The starting design is a nanobody directed at a lytic transglycosylase domain-containing protein from Enterobacteriaceae.

Target sequence: MVDAPPSIPLPTCMVEAAQIYHIPLRGFLALWLTEGGKPGMKNKNKNGTYDYGAFQINTIWANKLASDFGVKAEQLQHDFCASAMASAYILKYNIILEGGDFWQGVGRYHSSGAAAA

Starting nanobody sequence: QVQLQESGGGLVQAGGSLRLSCAASGRIDSKHFMGWYRQAPGKERELVATIDPLGLTDYADSVRGRFTIARDNAKNTVYLQMNSLNPEDTAVYYCNARPFLATEDDPNAYWGQGTQVTVSS

Residues are numbered sequentially along each chain, without an antibody numbering scheme. All structures and binding effects are computed rather than measured.

The nanobody sits on a largely helical surface. Its CDR1 residue Phe33 lies against target Tyr21, Phe69 and Tyr89. In CDR2, Asp52 hydrogen-bonds to target Tyr89, while Asp58 engages target His22 and Lys92. In CDR3, Arg98 hydrogen-bonds to target Tyr21, and Phe100 and Leu101 cover a hydrophobic patch around target Val71. Each mutant is made from, and compared with, the best design so far, called the parent.

## Mutant 1

Arg98Leu is predicted to be strongly unfavorable for binding. The parent's CDR3 arginine hydrogen-bonds to target Tyr21, which a leucine side chain cannot do. The mutant cannot be placed reliably on the target, suggesting that this long polar residue helps anchor the loop.

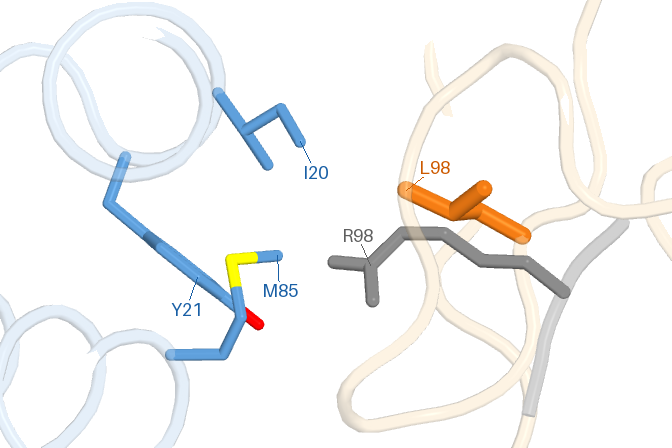
Arg98Leu near target Ile20, Tyr21 and Met85, with the old side chain gray, the new one orange and target residues blue. In every panel, a dashed line is a polar contact in that particular model; some don't hold up in repeat predictions, and the text doesn't count them.

## Mutant 2

The binder is changed by Thr57Leu, and the predicted result is impaired binding. This CDR2 threonine only grazes target Ile96, and leucine makes no lasting contact. So small a difference does not explain the loss.

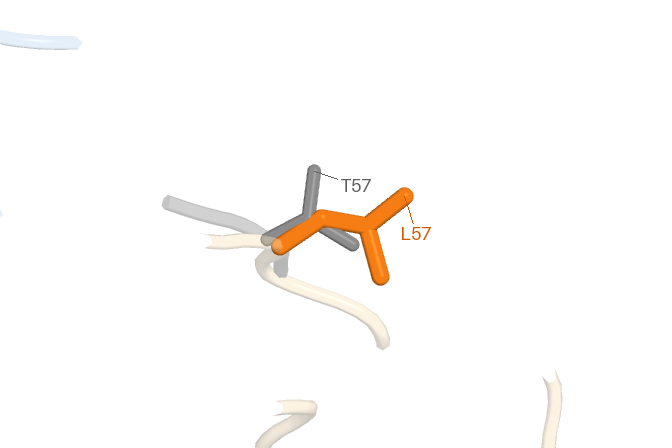
Thr57Leu, with no target residue close enough to be drawn.

## Mutant 3

Against the parent, Asp58Gly loses on predicted affinity. Glycine gives up the hydrogen bond to target His22 and the salt bridge to Lys92. The pose shifts, and binder Phe33 leaves target Phe69 and Tyr89 for Ile20. The carboxylate probably helps hold the nanobody in register.

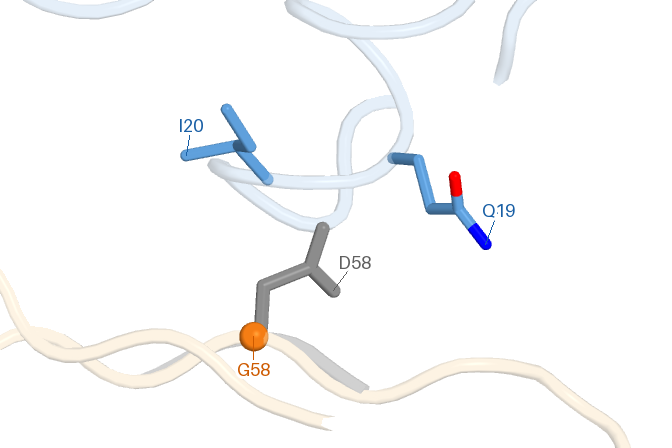
Asp58Gly near target Gln19 and Ile20, with the old binder laid onto the new pose.

## Mutant 4

The Pro53Ser mutant is expected to bind more loosely than the parent. The CDR2 proline rests on target Phe69, whereas serine only brushes Asp68 and Phe69. A small polar group is presumably a poorer partner for the aromatic ring, and it may also leave the loop more flexible.

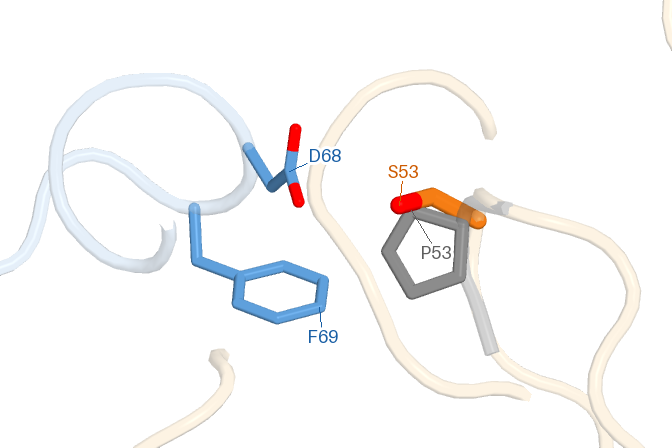
Pro53Ser near target Asp68 and Phe69.

## Mutant 5

Asp52Ile weakens predicted binding. The CDR2 hydrogen bond to target Tyr89 is replaced by nonpolar contact with Tyr21, and binder Phe33 loses target Phe69 and Tyr89. Although binder Leu101 gains target Met85 and Ala86, this apparently does not make up for the lost hold on Tyr89.

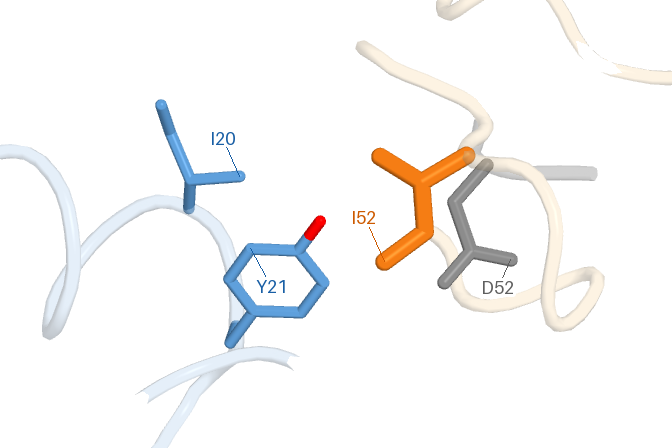
Asp52Ile near target Ile20 and Tyr21, with the old binder laid onto the new pose.

## Mutant 6

The combination of Asp58Glu, Tyr59Phe and Phe100Asn is judged far worse than the parent in predicted binding. No dependable pose emerges. Asparagine is a plausible cause, since it replaces a ring lying among target Leu65, Phe69, Val71, Ala86 and Tyr89 with a polar amide. However, the two CDR2 changes, both near target His22, may also contribute.

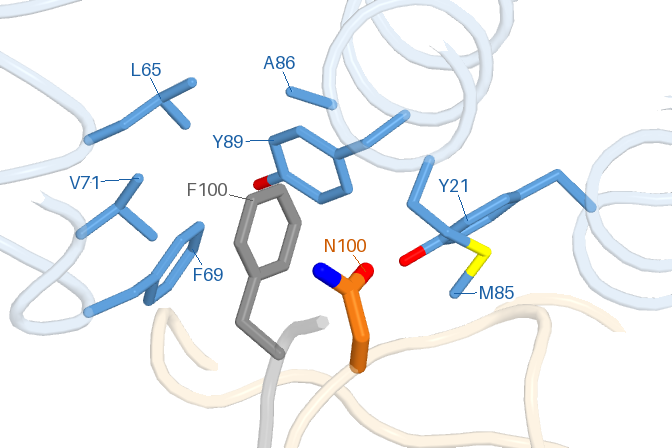
Phe100Asn near target Leu65, Phe69, Val71 and Tyr89, with the mutant laid onto the parent's pose.

## Mutant 7

Together, Asp52Ser, Phe100Leu and Asp106Ser are predicted to be unfavorable for binding. They alter the hydrogen-bond partner of target Tyr89, a hydrophobic CDR3 contact and a CDR3 residue with no stable contact, respectively. The modelled placement is uncertain, and this mutant alone cannot show which change is responsible.

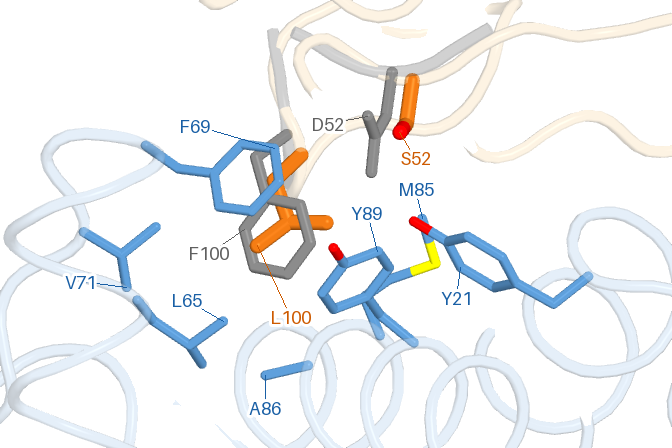
Phe100Leu and Asp52Ser near target Tyr21, Phe69 and Tyr89.

## Mutant 8

With Lys31Arg, the expected consequence is impaired binding. The CDR1 lysine skims the target from Ser67 to Gly70, while arginine settles against Phe69. The charge is retained and the contact is firmer, so the contacts leave the decline unexplained.

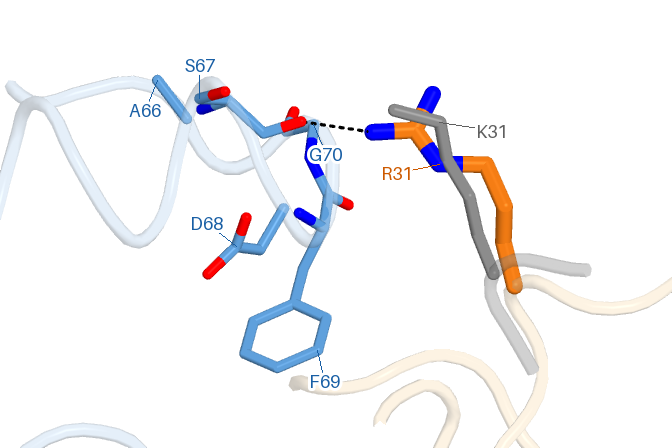
Lys31Arg near target Ser67, Asp68, Phe69 and Gly70.

## Mutant 9

Glu104Phe wins over the parent on predicted affinity. The CDR3 glutamate has no persistent partner, whereas phenylalanine covers target Ile20. Binder Thr103 also reaches that isoleucine as framework Leu47 leaves it, and binder Leu56 gains target Tyr93. Burying nonpolar surface probably helps, as may removing a negative charge from the region of target Glu16. This mutant becomes the parent.

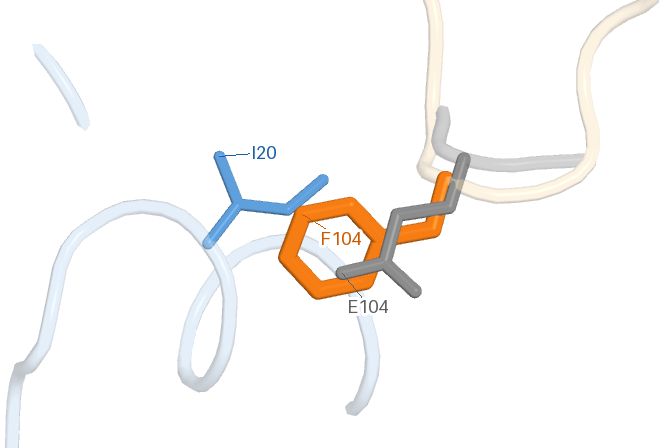
Glu104Phe near target Ile20.

## Mutant 10

The Thr103Leu mutant is likely on par with the parent in computed binding. This CDR3 position stays against target Glu16 but trades Ile20 for Cys13 and Met85, while binder Leu47 loses target His22. Gains and losses seem to cancel, and threonine is kept.

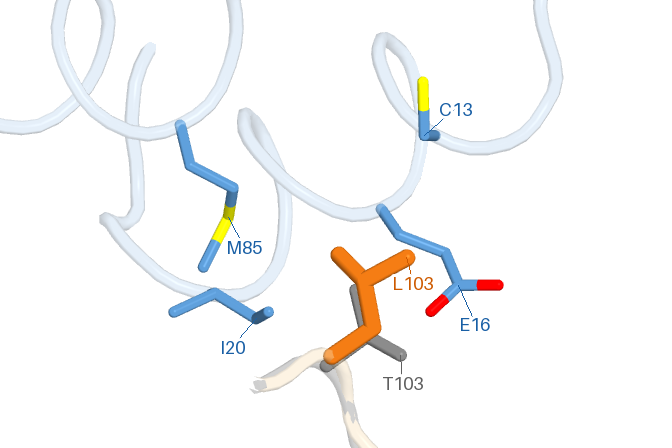
Thr103Leu near target Cys13, Glu16, Ile20 and Met85.

## Mutant 11

Phe100Leu improves predicted binding. Leucine loses target Leu65 but retains Phe69, Val71, Ala86 and Tyr89, and its backbone now hydrogen-bonds to Tyr21. Binder Arg98 also comes to lie against that tyrosine, suggesting that the smaller hydrophobic residue lets CDR3 seat more closely. The loss in mutant 7 therefore probably reflects its other substitutions or its different parent. Leu100 is carried forward.

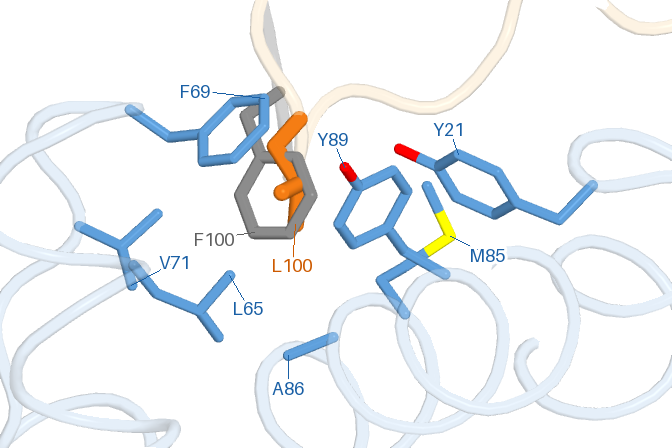
Phe100Leu near target Tyr21, Leu65, Phe69, Val71 and Tyr89.

## Mutant 12

Compared with the parent, the mutant carrying Phe33Val, Leu54Phe and Leu100Pro is predicted to bind far worse. Val33 no longer reaches target Tyr21, Phe69 or Tyr89. Pro100 keeps only Phe69 and loses the backbone hydrogen bond to Tyr21, while Phe54 meets the same target residues as leucine did. Stripping contacts from the aromatic cluster is the likely cause, though the effects cannot be separated.

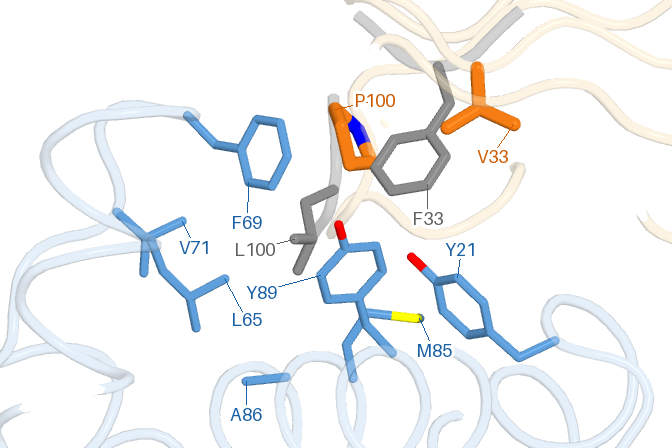
Leu100Pro and Phe33Val near target Tyr21, Phe69 and Tyr89.

## Mutant 13

Asp52Trp, Leu56Ile and Thr103Arg are jointly favorable for predicted binding. Trp52 gives up the hydrogen bond to target Tyr89 but spreads across Tyr89, Lys92, Tyr93 and Ile96, a surface that isoleucine did not cover in mutant 5. Ile56 keeps target Tyr93 and loses Ile96. Arg103 forms a salt bridge with target Glu16 and extends to Cys13 and Cys81. Broader burial and charge pairing are both plausible contributors, but neither is isolated. All three substitutions enter the parent.

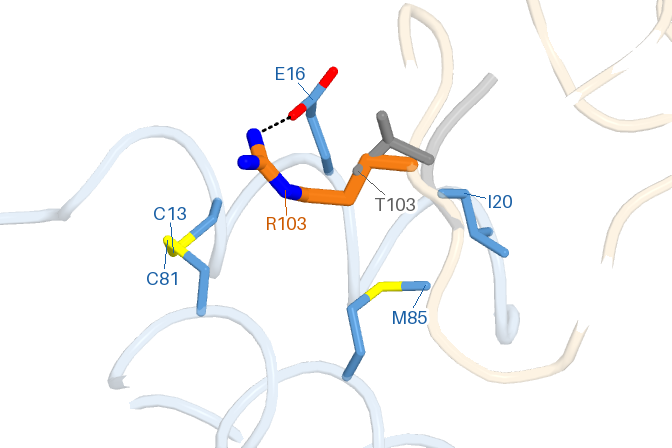
Thr103Arg near target Cys13, Glu16, Ile20, Cys81 and Met85.

## Mutant 14

The substitution Leu100Lys brings a severe predicted impairment. The parent's leucine lies among target Leu65, Phe69 and Tyr89, and with lysine the model finds no convincing pose. Burying a charge on this hydrophobic surface is probably too costly.

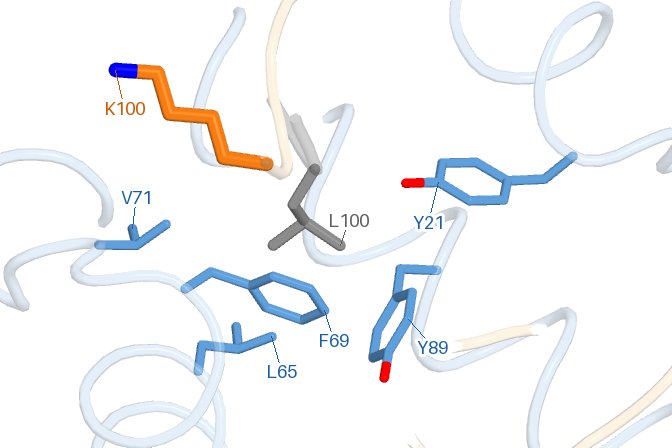
Leu100Lys near target Tyr21, Leu65, Phe69, Val71 and Tyr89.

## Mutant 15

The mutant combining Phe33Trp, Leu101Tyr and Arg103Met loses heavily to the parent on predicted affinity. Trp33 preserves the aromatic contacts, but Tyr101 leaves target Val71, Ala82 and Ala86 and only grazes Gln75 and Met85. Met103 loses target Ile20 and the salt bridge to Glu16. The two CDR3 changes are the more evident suspects, although neither is tested alone.

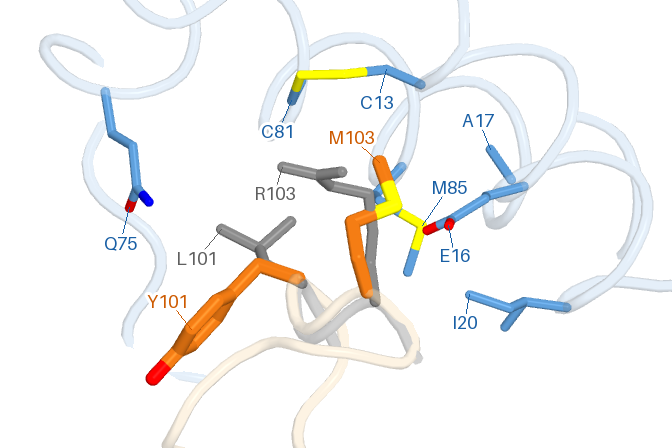
Arg103Met and Leu101Tyr near target Glu16, Ile20, Gln75 and Met85.

## Mutant 16

Leu101Phe is expected to give a looser binder than the parent. The ring keeps target Val71, Ala82 and Ala86 and trades Met85 for Gln75 and Leu76. Nearby, binder Arg98 no longer lies against target Tyr21, nor Leu100 against target Leu65. The extra bulk may unsettle CDR3, consistent with the poor fit of tyrosine here.

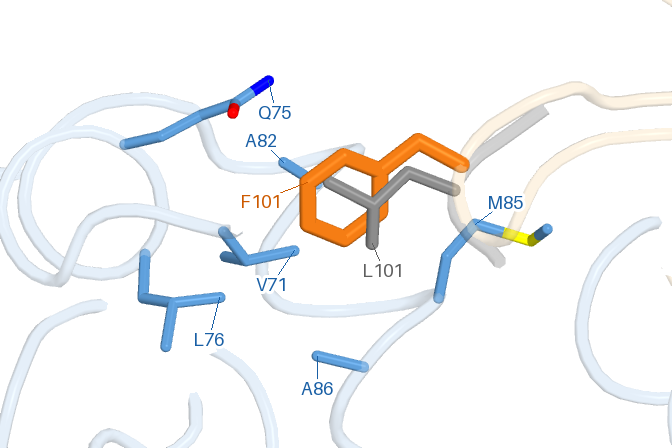
Leu101Phe near target Val71, Gln75, Leu76, Ala82 and Ala86.

## Mutant 17

Lys31Asn has essentially no effect on predicted binding. Asparagine makes only glancing contact with target Asp68 and Phe69, where lysine lies against both. These CDR1 contacts appear to contribute little, and the parent is retained.

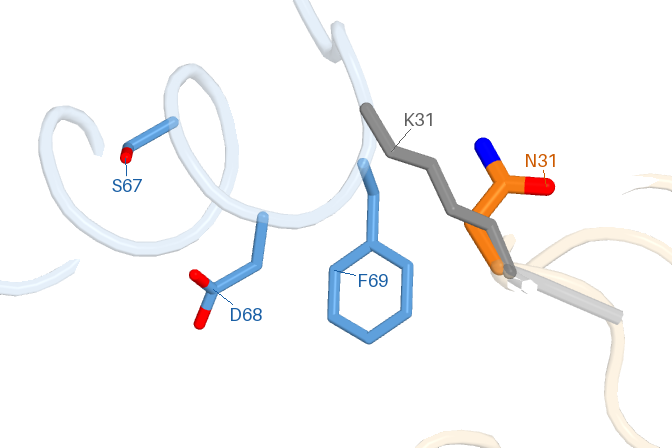
Lys31Asn near target Ser67, Asp68 and Phe69.

## Mutant 18

With Arg98Lys, Leu100Met and Phe104Ser, computed binding is judged far worse than the parent's. Lys98 loses the hydrogen bond to target Tyr21 despite keeping a positive charge. Ser104 hydrogen-bonds to target Glu16 but uncovers Gln19 and Ile20, while Met100 largely reproduces the leucine's contacts. Mutants 1 and 9 point toward positions 98 and 104 as the source of the loss, without establishing it.

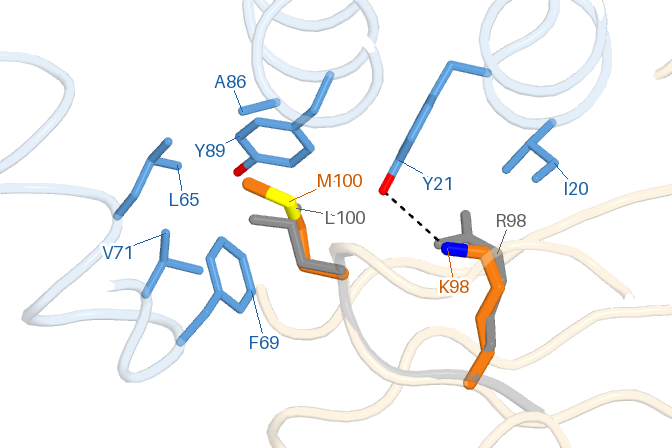
Leu100Met and Arg98Lys near target Ile20, Tyr21, Phe69 and Tyr89.

## Final design

The best design overall is mutant 13, which carries Asp52Trp, Leu56Ile, Phe100Leu, Thr103Arg and Glu104Phe. It is predicted to bind far better than the starting nanobody, and its interface is modelled with confidence.

Final sequence: QVQLQESGGGLVQAGGSLRLSCAASGRIDSKHFMGWYRQAPGKERELVATIWPLGITDYADSVRGRFTIARDNAKNTVYLQMNSLNPEDTAVYYCNARPLLARFDDPNAYWGQGTQVTVSS

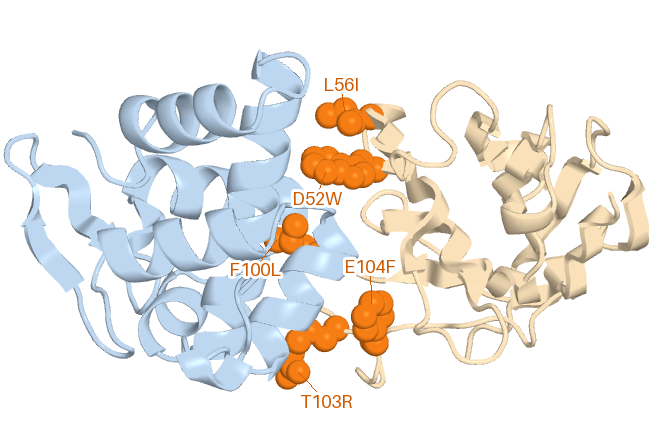
The final complex, with the target pale blue, the binder pale orange and side chains that differ from the start as orange spheres.

## What the predictions favor

The predictions favor a binder that covers the target's aromatic cluster of Tyr21, Phe69 and Tyr89 with an aromatic residue at position 33, proline at 53 and leucine at 100. Leucine also suits position 101, against target Val71, Ala82, Met85 and Ala86, and phenylalanine suits position 104, over target Ile20. Two polar anchors appear important: binder Arg98 to target Tyr21, and binder Asp58 to target His22 and Lys92. Tryptophan at 52, spanning target Tyr89 to Ile96, and arginine at 103, paired with target Glu16, are supported only together with Ile56.

The changes to avoid are a charge at position 100, an aromatic ring at 101, and removal of either polar anchor or the proline at 53. Polar residues or proline at 100 and a small residue at 33 also look unfavorable, though only in combined mutants. Leucine at 57, isoleucine at 52 and arginine at 31 each lower predicted binding, so added bulk or contact is not sufficient in itself.